# Shaping a nanobody against a bacterial GIY-YIG nuclease family protein

Target sequence: MVPCSPSVRPVRLDCVHRCCDRVFQVSDKYYVYILRAIGDPDRTYMGLTTDVDRRIAEHNSGSQMHTKRYVPWELLTYVVFSEKRKATDFEKYLKSSSGRAFMKKRLL

Starting nanobody, numbered sequentially along the chain: QVQLQESGGGLVQAGGSLRLSCAASGSISDDYMMTWYRQAPGKQREWVATMDDYGNLYYASSVEGRFTLSRDNAKNTVYLQMNSLKPEDTAVYYCNLRRLLDHYWGQGTQVTVSS

Co-folded model of the target and the binder:
Amino acid sequence: MVPCSPSVRPVRLDCVHRCCDRVFQVSDKYYVYILRAIGDPDRTYMGLTTDVDRRIAEHNSGSQMHTKRYVPWELLTYVVFSEKRKATDFEKYLKSSSGRAFMKKRLL
Amino acid sequence: QVQLQESGGGLVQAGGSLRLSCAASGSISDDYMMTWYRQAPGKQREWVATMDDYGNLYYASSVEGRFTLSRDNAKNTVYLQMNSLKPEDTAVYYCNLRRLLDHYWGQGTQVTVSS
Repeated sequence: MVPCSPSVRPVRLDCVHRCCDRVFQVSDKYYVYILRAIGDPDRTYMGLTTDVDRRIAEHNSGSQMHTKRYVPWELLTYVVFSEKRKATDFEKYLKSSSGRAFMKKRLL
Repeated sequence: QVQLQESGGGLVQAGGSLRLSCAASGSISDDYMMTWYRQAPGKQREWVATMDDYGNLYYASSVEGRFTLSRDNAKNTVYLQMNSLKPEDTAVYYCNLRRLLDHYWGQGTQVTVSS
């Protein structure tokens, strides 16, 4: 008798054919990140991505209109979310006047 | 863990040349951004030059045309060739490796350019 569970269990056993475990997909992470221009430390840029490493490289390649003038950029910080909507809501907040004040006091 | 060792500093006459090295322990391949900073006594640390993880090179305007970055992946070492040195280049030079929020600093190497 083989119970299937979408959990992380131990279906490696006899229960267990691997069918129970293999259903589970890794959930994505959503990063609201802040960059600082290395040559102009007062200049920052904020964005949202699922891959911070690649996104920084894209900015530094000079292909991104809003950031190409101030290359190179370095990662200053990020906040990670498990749900995309929460990340987009936070990015929107940080772009508001109150969010910018919070960012300057707590994140920068 | 990555550890950095800078070398190549010293005393040189104005107009002279030095080559700084920043050697890293362990394998860091080409996925780190490498930056040189410098700091003169009583002054804020100043950006000098950066090699990004694609190999693109960036220089502060005060050193462009005189300083050149290069890399030897086999030795896990980045070099800063400094030509046409001026007294205002006198500082402690630091290398910095950065990947995401991980970053590593060396202890610094002194460069002194006498007039």

All structures and shifts in binding described here come from computation, not experiment.

## The CDR3 loop, alone and with CDR2

What does Leu101→Trp do in the binder's CDR3?

Prediction: Predicted affinity is much lower. Leu101 rests against target Leu75 and Tyr78, whereas the variant cannot be placed reliably on the target. The indole may be too bulky for this hydrophobic patch.

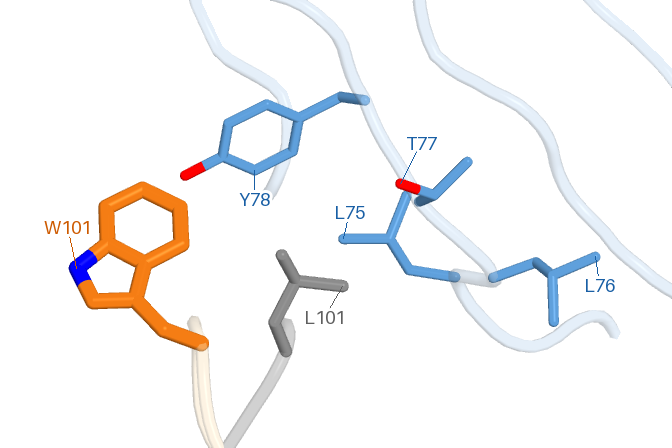
Leu101→Trp overlaid on the incumbent's pose near target Leu75 and Tyr78, with the old side chain gray, the new orange and target residues blue. These views use one predicted model apiece and draw its polar contacts as dashes; the text follows the consensus of the predictions, so the two can differ.

How does Asp52→Thr + Leu101→Pro fare?

Prediction: The pair lowers predicted affinity. Binder Asp52 only grazes target Asn60, while Leu101 supplies hydrophobic packing. No dependable complex emerges. Proline may distort CDR3, but its effect is not isolated.

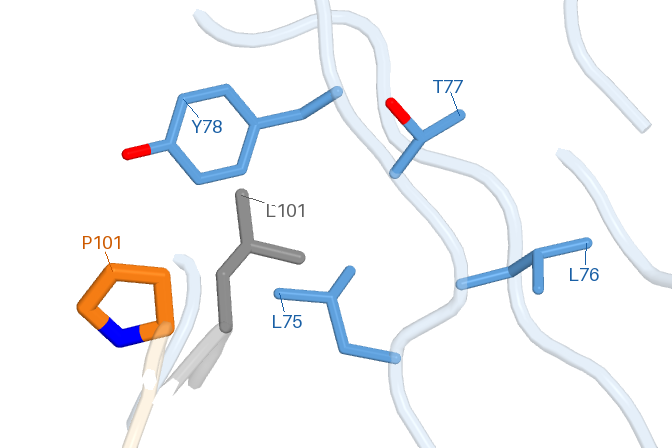
Leu101→Pro overlaid on the incumbent's pose beside target Leu75 and Tyr78.

What follows from Asp53→Phe + Arg98→Glu + Leu100→Met?

Prediction: Predicted affinity falls sharply, and the binding mode is uncertain. The variant removes a like-charge pairing between binder Asp53 and target Asp53, but reverses the charge that forms a salt bridge with target Glu74. Repulsion there is plausible, as is disturbance of Leu100's packing against target Asp53 and Leu75.

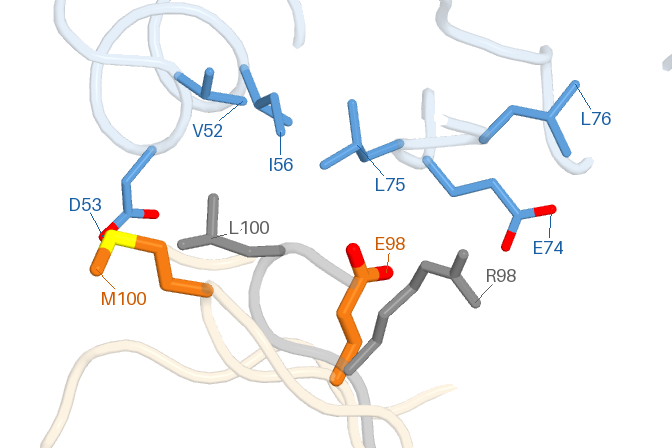
Leu100→Met + Arg98→Glu overlaid on the incumbent's pose near target Asp53, Glu74 and Leu75.

What about Thr50→Tyr + Arg98→Phe + Arg99→His?

Prediction: This variant has far lower predicted affinity. In the incumbent, Thr50 meets target Pro72, while Arg98 and Arg99 pair with target Glu74 and Asp53. The new contacts are unresolved, though losing positive charge beside these acids probably hurts.

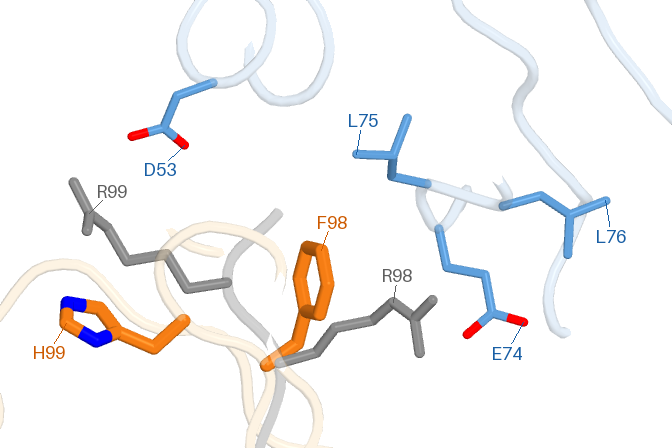
Arg98→Phe + Arg99→His overlaid on the incumbent's pose near target Asp53 and Glu74.

How does Thr50→Phe + Arg99→Met + Leu101→Asn compare?

Prediction: Affinity is predicted to be much lower, with no settled placement. Phenylalanine could crowd target Pro72, methionine cannot keep the salt bridge to target Asp53, and polar asparagine seems a poor partner for target Leu75 and Tyr78. Any of these could contribute.

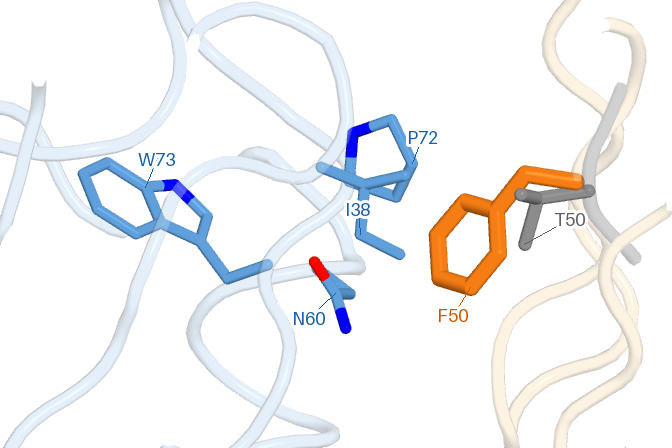
Thr50→Phe overlaid on the incumbent's pose near target Ile38 and Pro72.

## The CDR2 face and its CDR3 neighbours

What happens with Tyr54→Ile + Tyr58→Phe + Leu101→Tyr?

Prediction: Predicted affinity drops steeply. In the incumbent's CDR2, Tyr54 lies against target Ala57, while Tyr58 covers target Val71 and Pro72 and hydrogen-bonds to the backbone of target Asn60. Phenylalanine lacks the hydroxyl for that bond, but with CDR3 also altered and no trustworthy complex, the cause stays open.

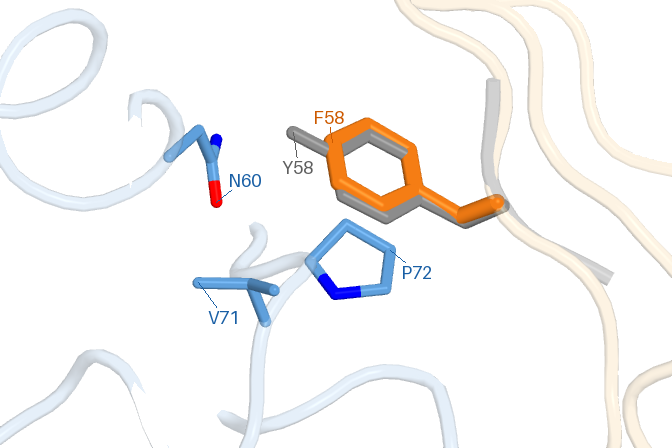
Tyr58→Phe beside target Asn60, Val71 and Pro72.

What is the effect of Thr50→Val + Tyr58→Trp?

Prediction: The result is much lower predicted affinity. Both original side chains touch target Pro72, and the variant finds no convincing fit. Valine removes a hydroxyl and tryptophan adds bulk, either of which might unsettle contact with this target loop.

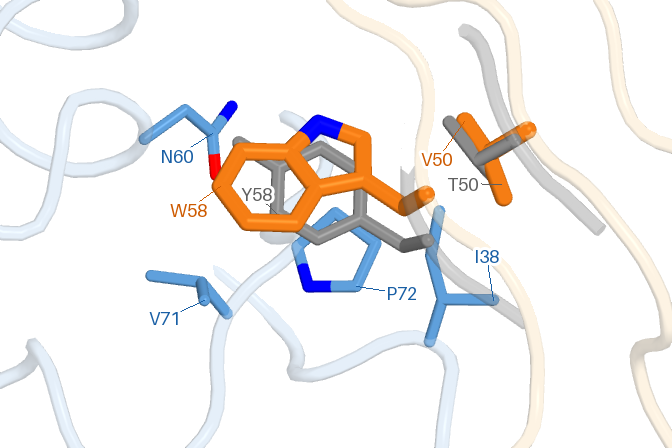
Tyr58→Trp + Thr50→Val near target Ile38, Asn60, Val71 and Pro72.

What does Leu100→Val do in CDR3?

Prediction: It lowers predicted affinity greatly. Leu100 reaches target Asp53 on a helix and Leu75 on a strand. The variant's geometry is uncertain, but shorter, beta-branched valine may fail to fill the space between them.

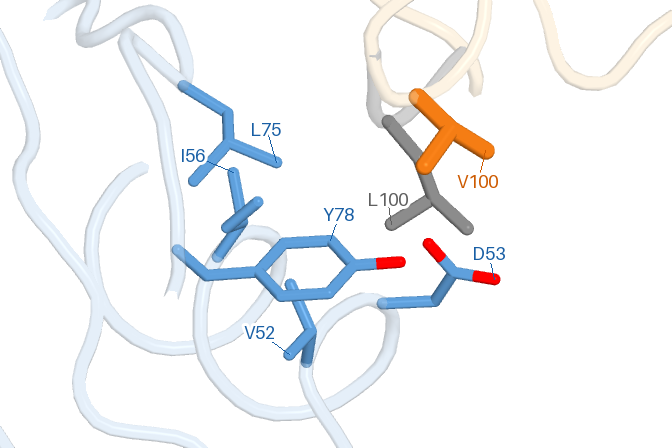
Leu100→Val near target Asp53, Ile56 and Leu75.

And Tyr54→Leu in CDR2?

Prediction: Predicted affinity is about the same, so the incumbent stays. Tyrosine sits against target Ala57, which leucine only brushes. The aromatic ring therefore appears to contribute little here.

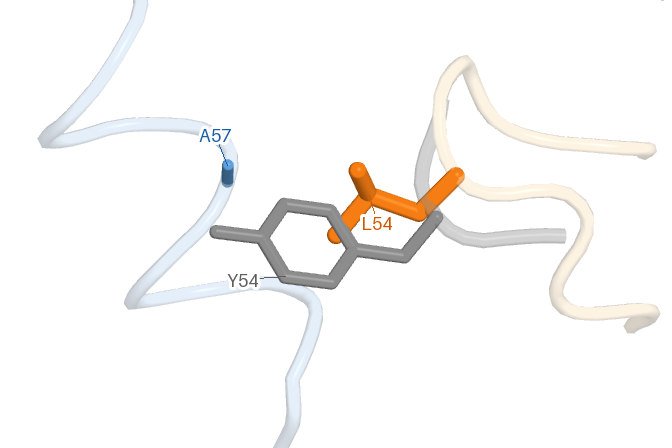
Tyr54→Leu beside target Ala57.

Where does Tyr54→Trp + Arg98→Thr lead?

Prediction: Predicted affinity ends up far lower, without a reliable complex. Threonine cannot reproduce Arg98's salt bridge to target Glu74 and may be too short for its hydrogen bond to the target Leu75 backbone. Tryptophan could also crowd target Ala57.

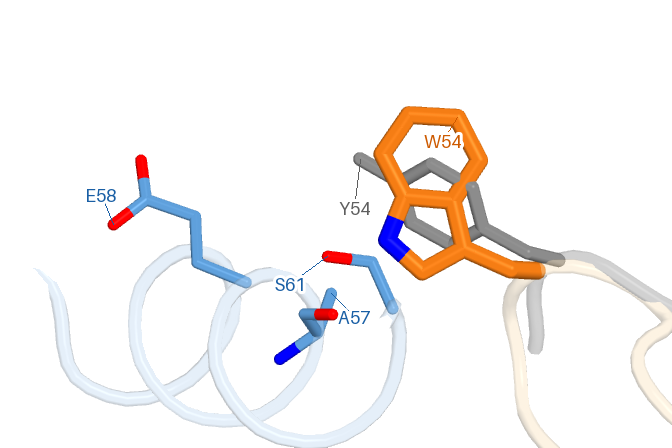
Tyr54→Trp overlaid on the incumbent's pose near target Ala57, Glu58 and Ser61.

What comes of Asp53→Glu + Tyr58→Arg + Arg98→Gln?

Prediction: There is little change in predicted affinity, and the starting design remains the incumbent. Arg58 keeps tyrosine's contacts with target Asn60, Val71 and Pro72. Binder Glu53 skims the target helix, no longer close to target Asp53, while Gln98 retains only faint contact with target Glu74 and Leu75. Binder Met33 now meets target Ile38 and Glu74, and binder Asp52 meets target Asn60, so gains may offset the lost salt bridge.

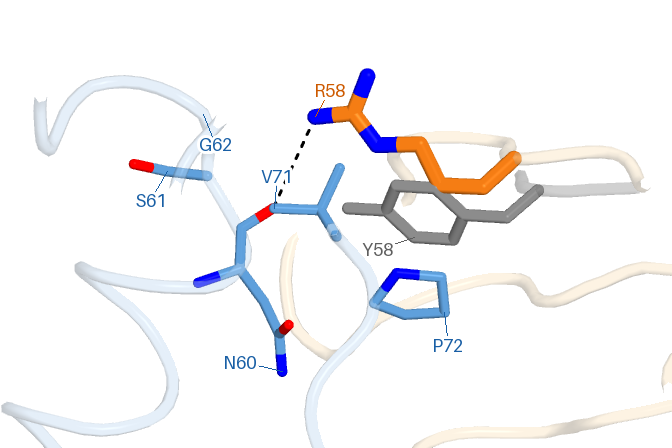
Tyr58→Arg near target Asn60, Val71 and Pro72.

How does Tyr58→Leu fare?

Prediction: Predicted affinity is much higher, and this variant becomes the incumbent. Leucine gives up the backbone hydrogen bond but nestles against target Asn60, Val71 and Pro72. Elsewhere, binder Asp31 gains contact with target Asp53, and binder Tyr54 with target Asp53 and Arg54. Binder Asp53 leaves its like-charge pairing, while binder Trp47 loses target Gly39. A compact hydrophobic side chain may let the whole face settle differently.

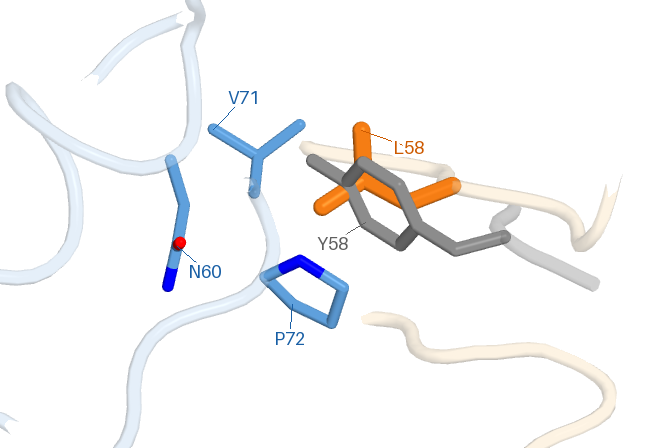
Tyr58→Leu beside target Asn60, Val71 and Pro72.

## CDR1 and the wider binding face

What does Met33→Leu + Arg98→Lys do across CDR1 and CDR3?

Prediction: The pair raises predicted affinity and is carried forward. Met33 makes only glancing contacts, whereas Leu33 leans on target Glu74. Lys98 also stays against Glu74, trading arginine's salt bridge for a hydrogen bond to the target Leu75 backbone. Binder Trp47 regains target Gly39, while binder Tyr54 and Leu100 lose their packing against target Asp53. A closer fit around Glu74 may help, but neither substitution earns sole credit.

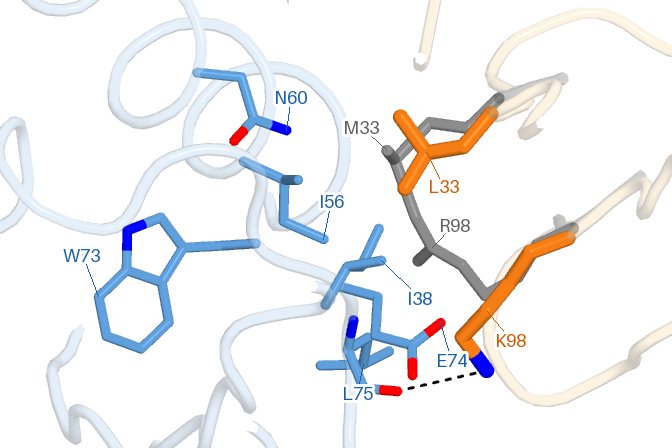
Arg98→Lys + Met33→Leu near target Ile38, Glu74 and Leu75.

What happens with the reversion Leu58→Tyr?

Prediction: Predicted affinity is lower than the incumbent's. The hydrogen bond to the target Asn60 backbone returns, as does binder Arg99's salt bridge with target Asp53. However, position 58 no longer packs against Asn60, and binder Asn56 loses its contacts with target Ala57, Asn60 and Ser61. Those losses seem to outweigh the gains.

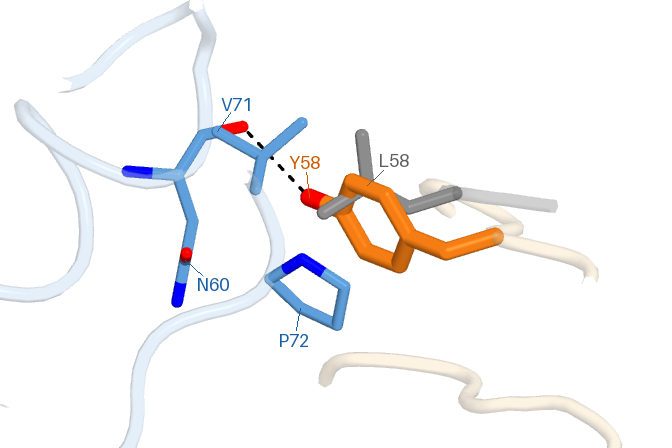
Leu58→Tyr beside target Asn60, Val71 and Pro72.

How does Asp31→Thr + Tyr54→Thr + Lys98→Arg compare?

Prediction: It gives much lower predicted affinity. Thr31 loses hold of target Asp53, and Thr54 scarcely reaches target Ala57, where tyrosine covers both that residue and target Arg54. Binder Asn56 and Leu58 also lose packing against target Asn60. Arg98's salt bridge to target Glu74 and new contacts from binder Tyr32 apparently cannot make up for these losses along the helix.

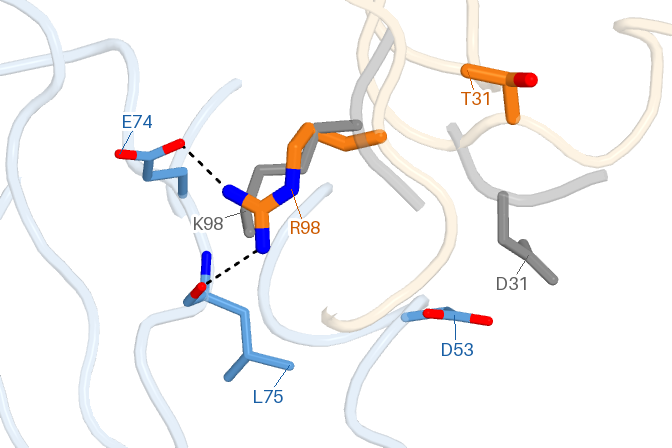
Lys98→Arg + Asp31→Thr near target Asp53, Glu74 and Leu75.

What about Leu58→Ile?

Prediction: Predicted affinity is essentially unchanged, and leucine stays. Isoleucine likewise meets target Asn60, Val71 and Pro72, suggesting that this surface accepts either branching pattern.

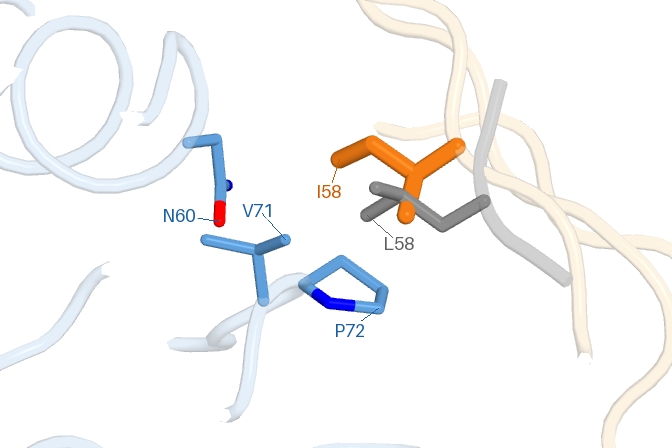
Leu58→Ile beside target Asn60, Val71 and Pro72.

What follows from Asp31→Asn + Asp52→Thr + Leu58→Tyr?

Prediction: Predicted affinity is higher, making this the incumbent. Asn31 keeps contact with target Asp53 without the like charge, and Thr52 lightly touches target Asn60. Tyr58 now both packs against and hydrogen-bonds to Asn60, still covering target Val71 and Pro72. Binder Arg99 and Leu100 re-engage target Asp53, although binder Leu33 and Asn56 lose contacts. Since Leu58→Tyr alone lowers predicted affinity, the gain appears to need one or both aspartate substitutions, perhaps through reduced repulsion.

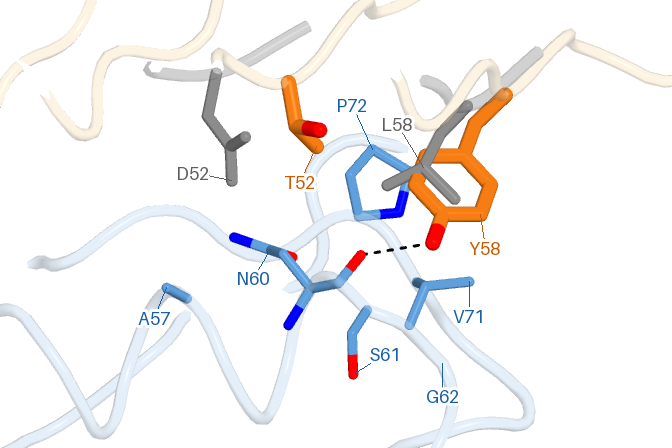
Leu58→Tyr + Asp52→Thr near target Ala57, Asn60, Val71 and Pro72.

## The whole interface

The best design carries Asp31→Asn + Met33→Leu + Asp52→Thr + Arg98→Lys, with Tyr58 restored, and its predicted affinity is much higher than the starting nanobody's.

Final sequence: QVQLQESGGGLVQAGGSLRLSCAASGSISDNYLMTWYRQAPGKQREWVATMTDYGNLYYASSVEGRFTLSRDNAKNTVYLQMNSLKPEDTAVYYCNLKRLLDHYWGQGTQVTVSS

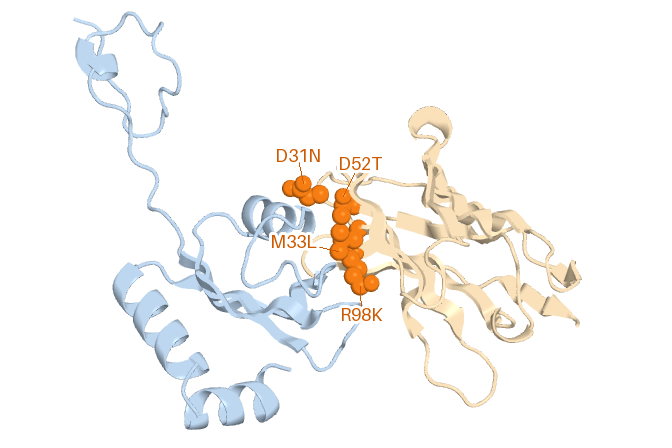
The final complex, with the target pale blue, the binder pale orange and side chains that differ from the start as orange spheres.

The predictions favor leucines at binder positions 100 and 101, against the target strand around Leu75. Beside them, positive side chains suit the target's acids: in the final complex, binder Lys98 and Arg99 form salt bridges with target Glu74 and Asp53, respectively. Neutral polar residues at binder positions 31 and 52 are favored in combination, although binder Asp30 remains near target Asp53.

Around target Ile38 and Pro72, binder Tyr37, Trp47, Thr50 and position 58 provide the packing. The preference at 58 depends on context: leucine or isoleucine suits the binder bearing Asp31 and Asp52, while tyrosine serves well once those are replaced.

The clearest things to avoid are valine at binder position 100 and tryptophan at 101, each of which alone sharply lowers predicted affinity. Aromatics at 50, an acid at 98 and loss of Arg99 also look unfavorable, though only from combined substitutions.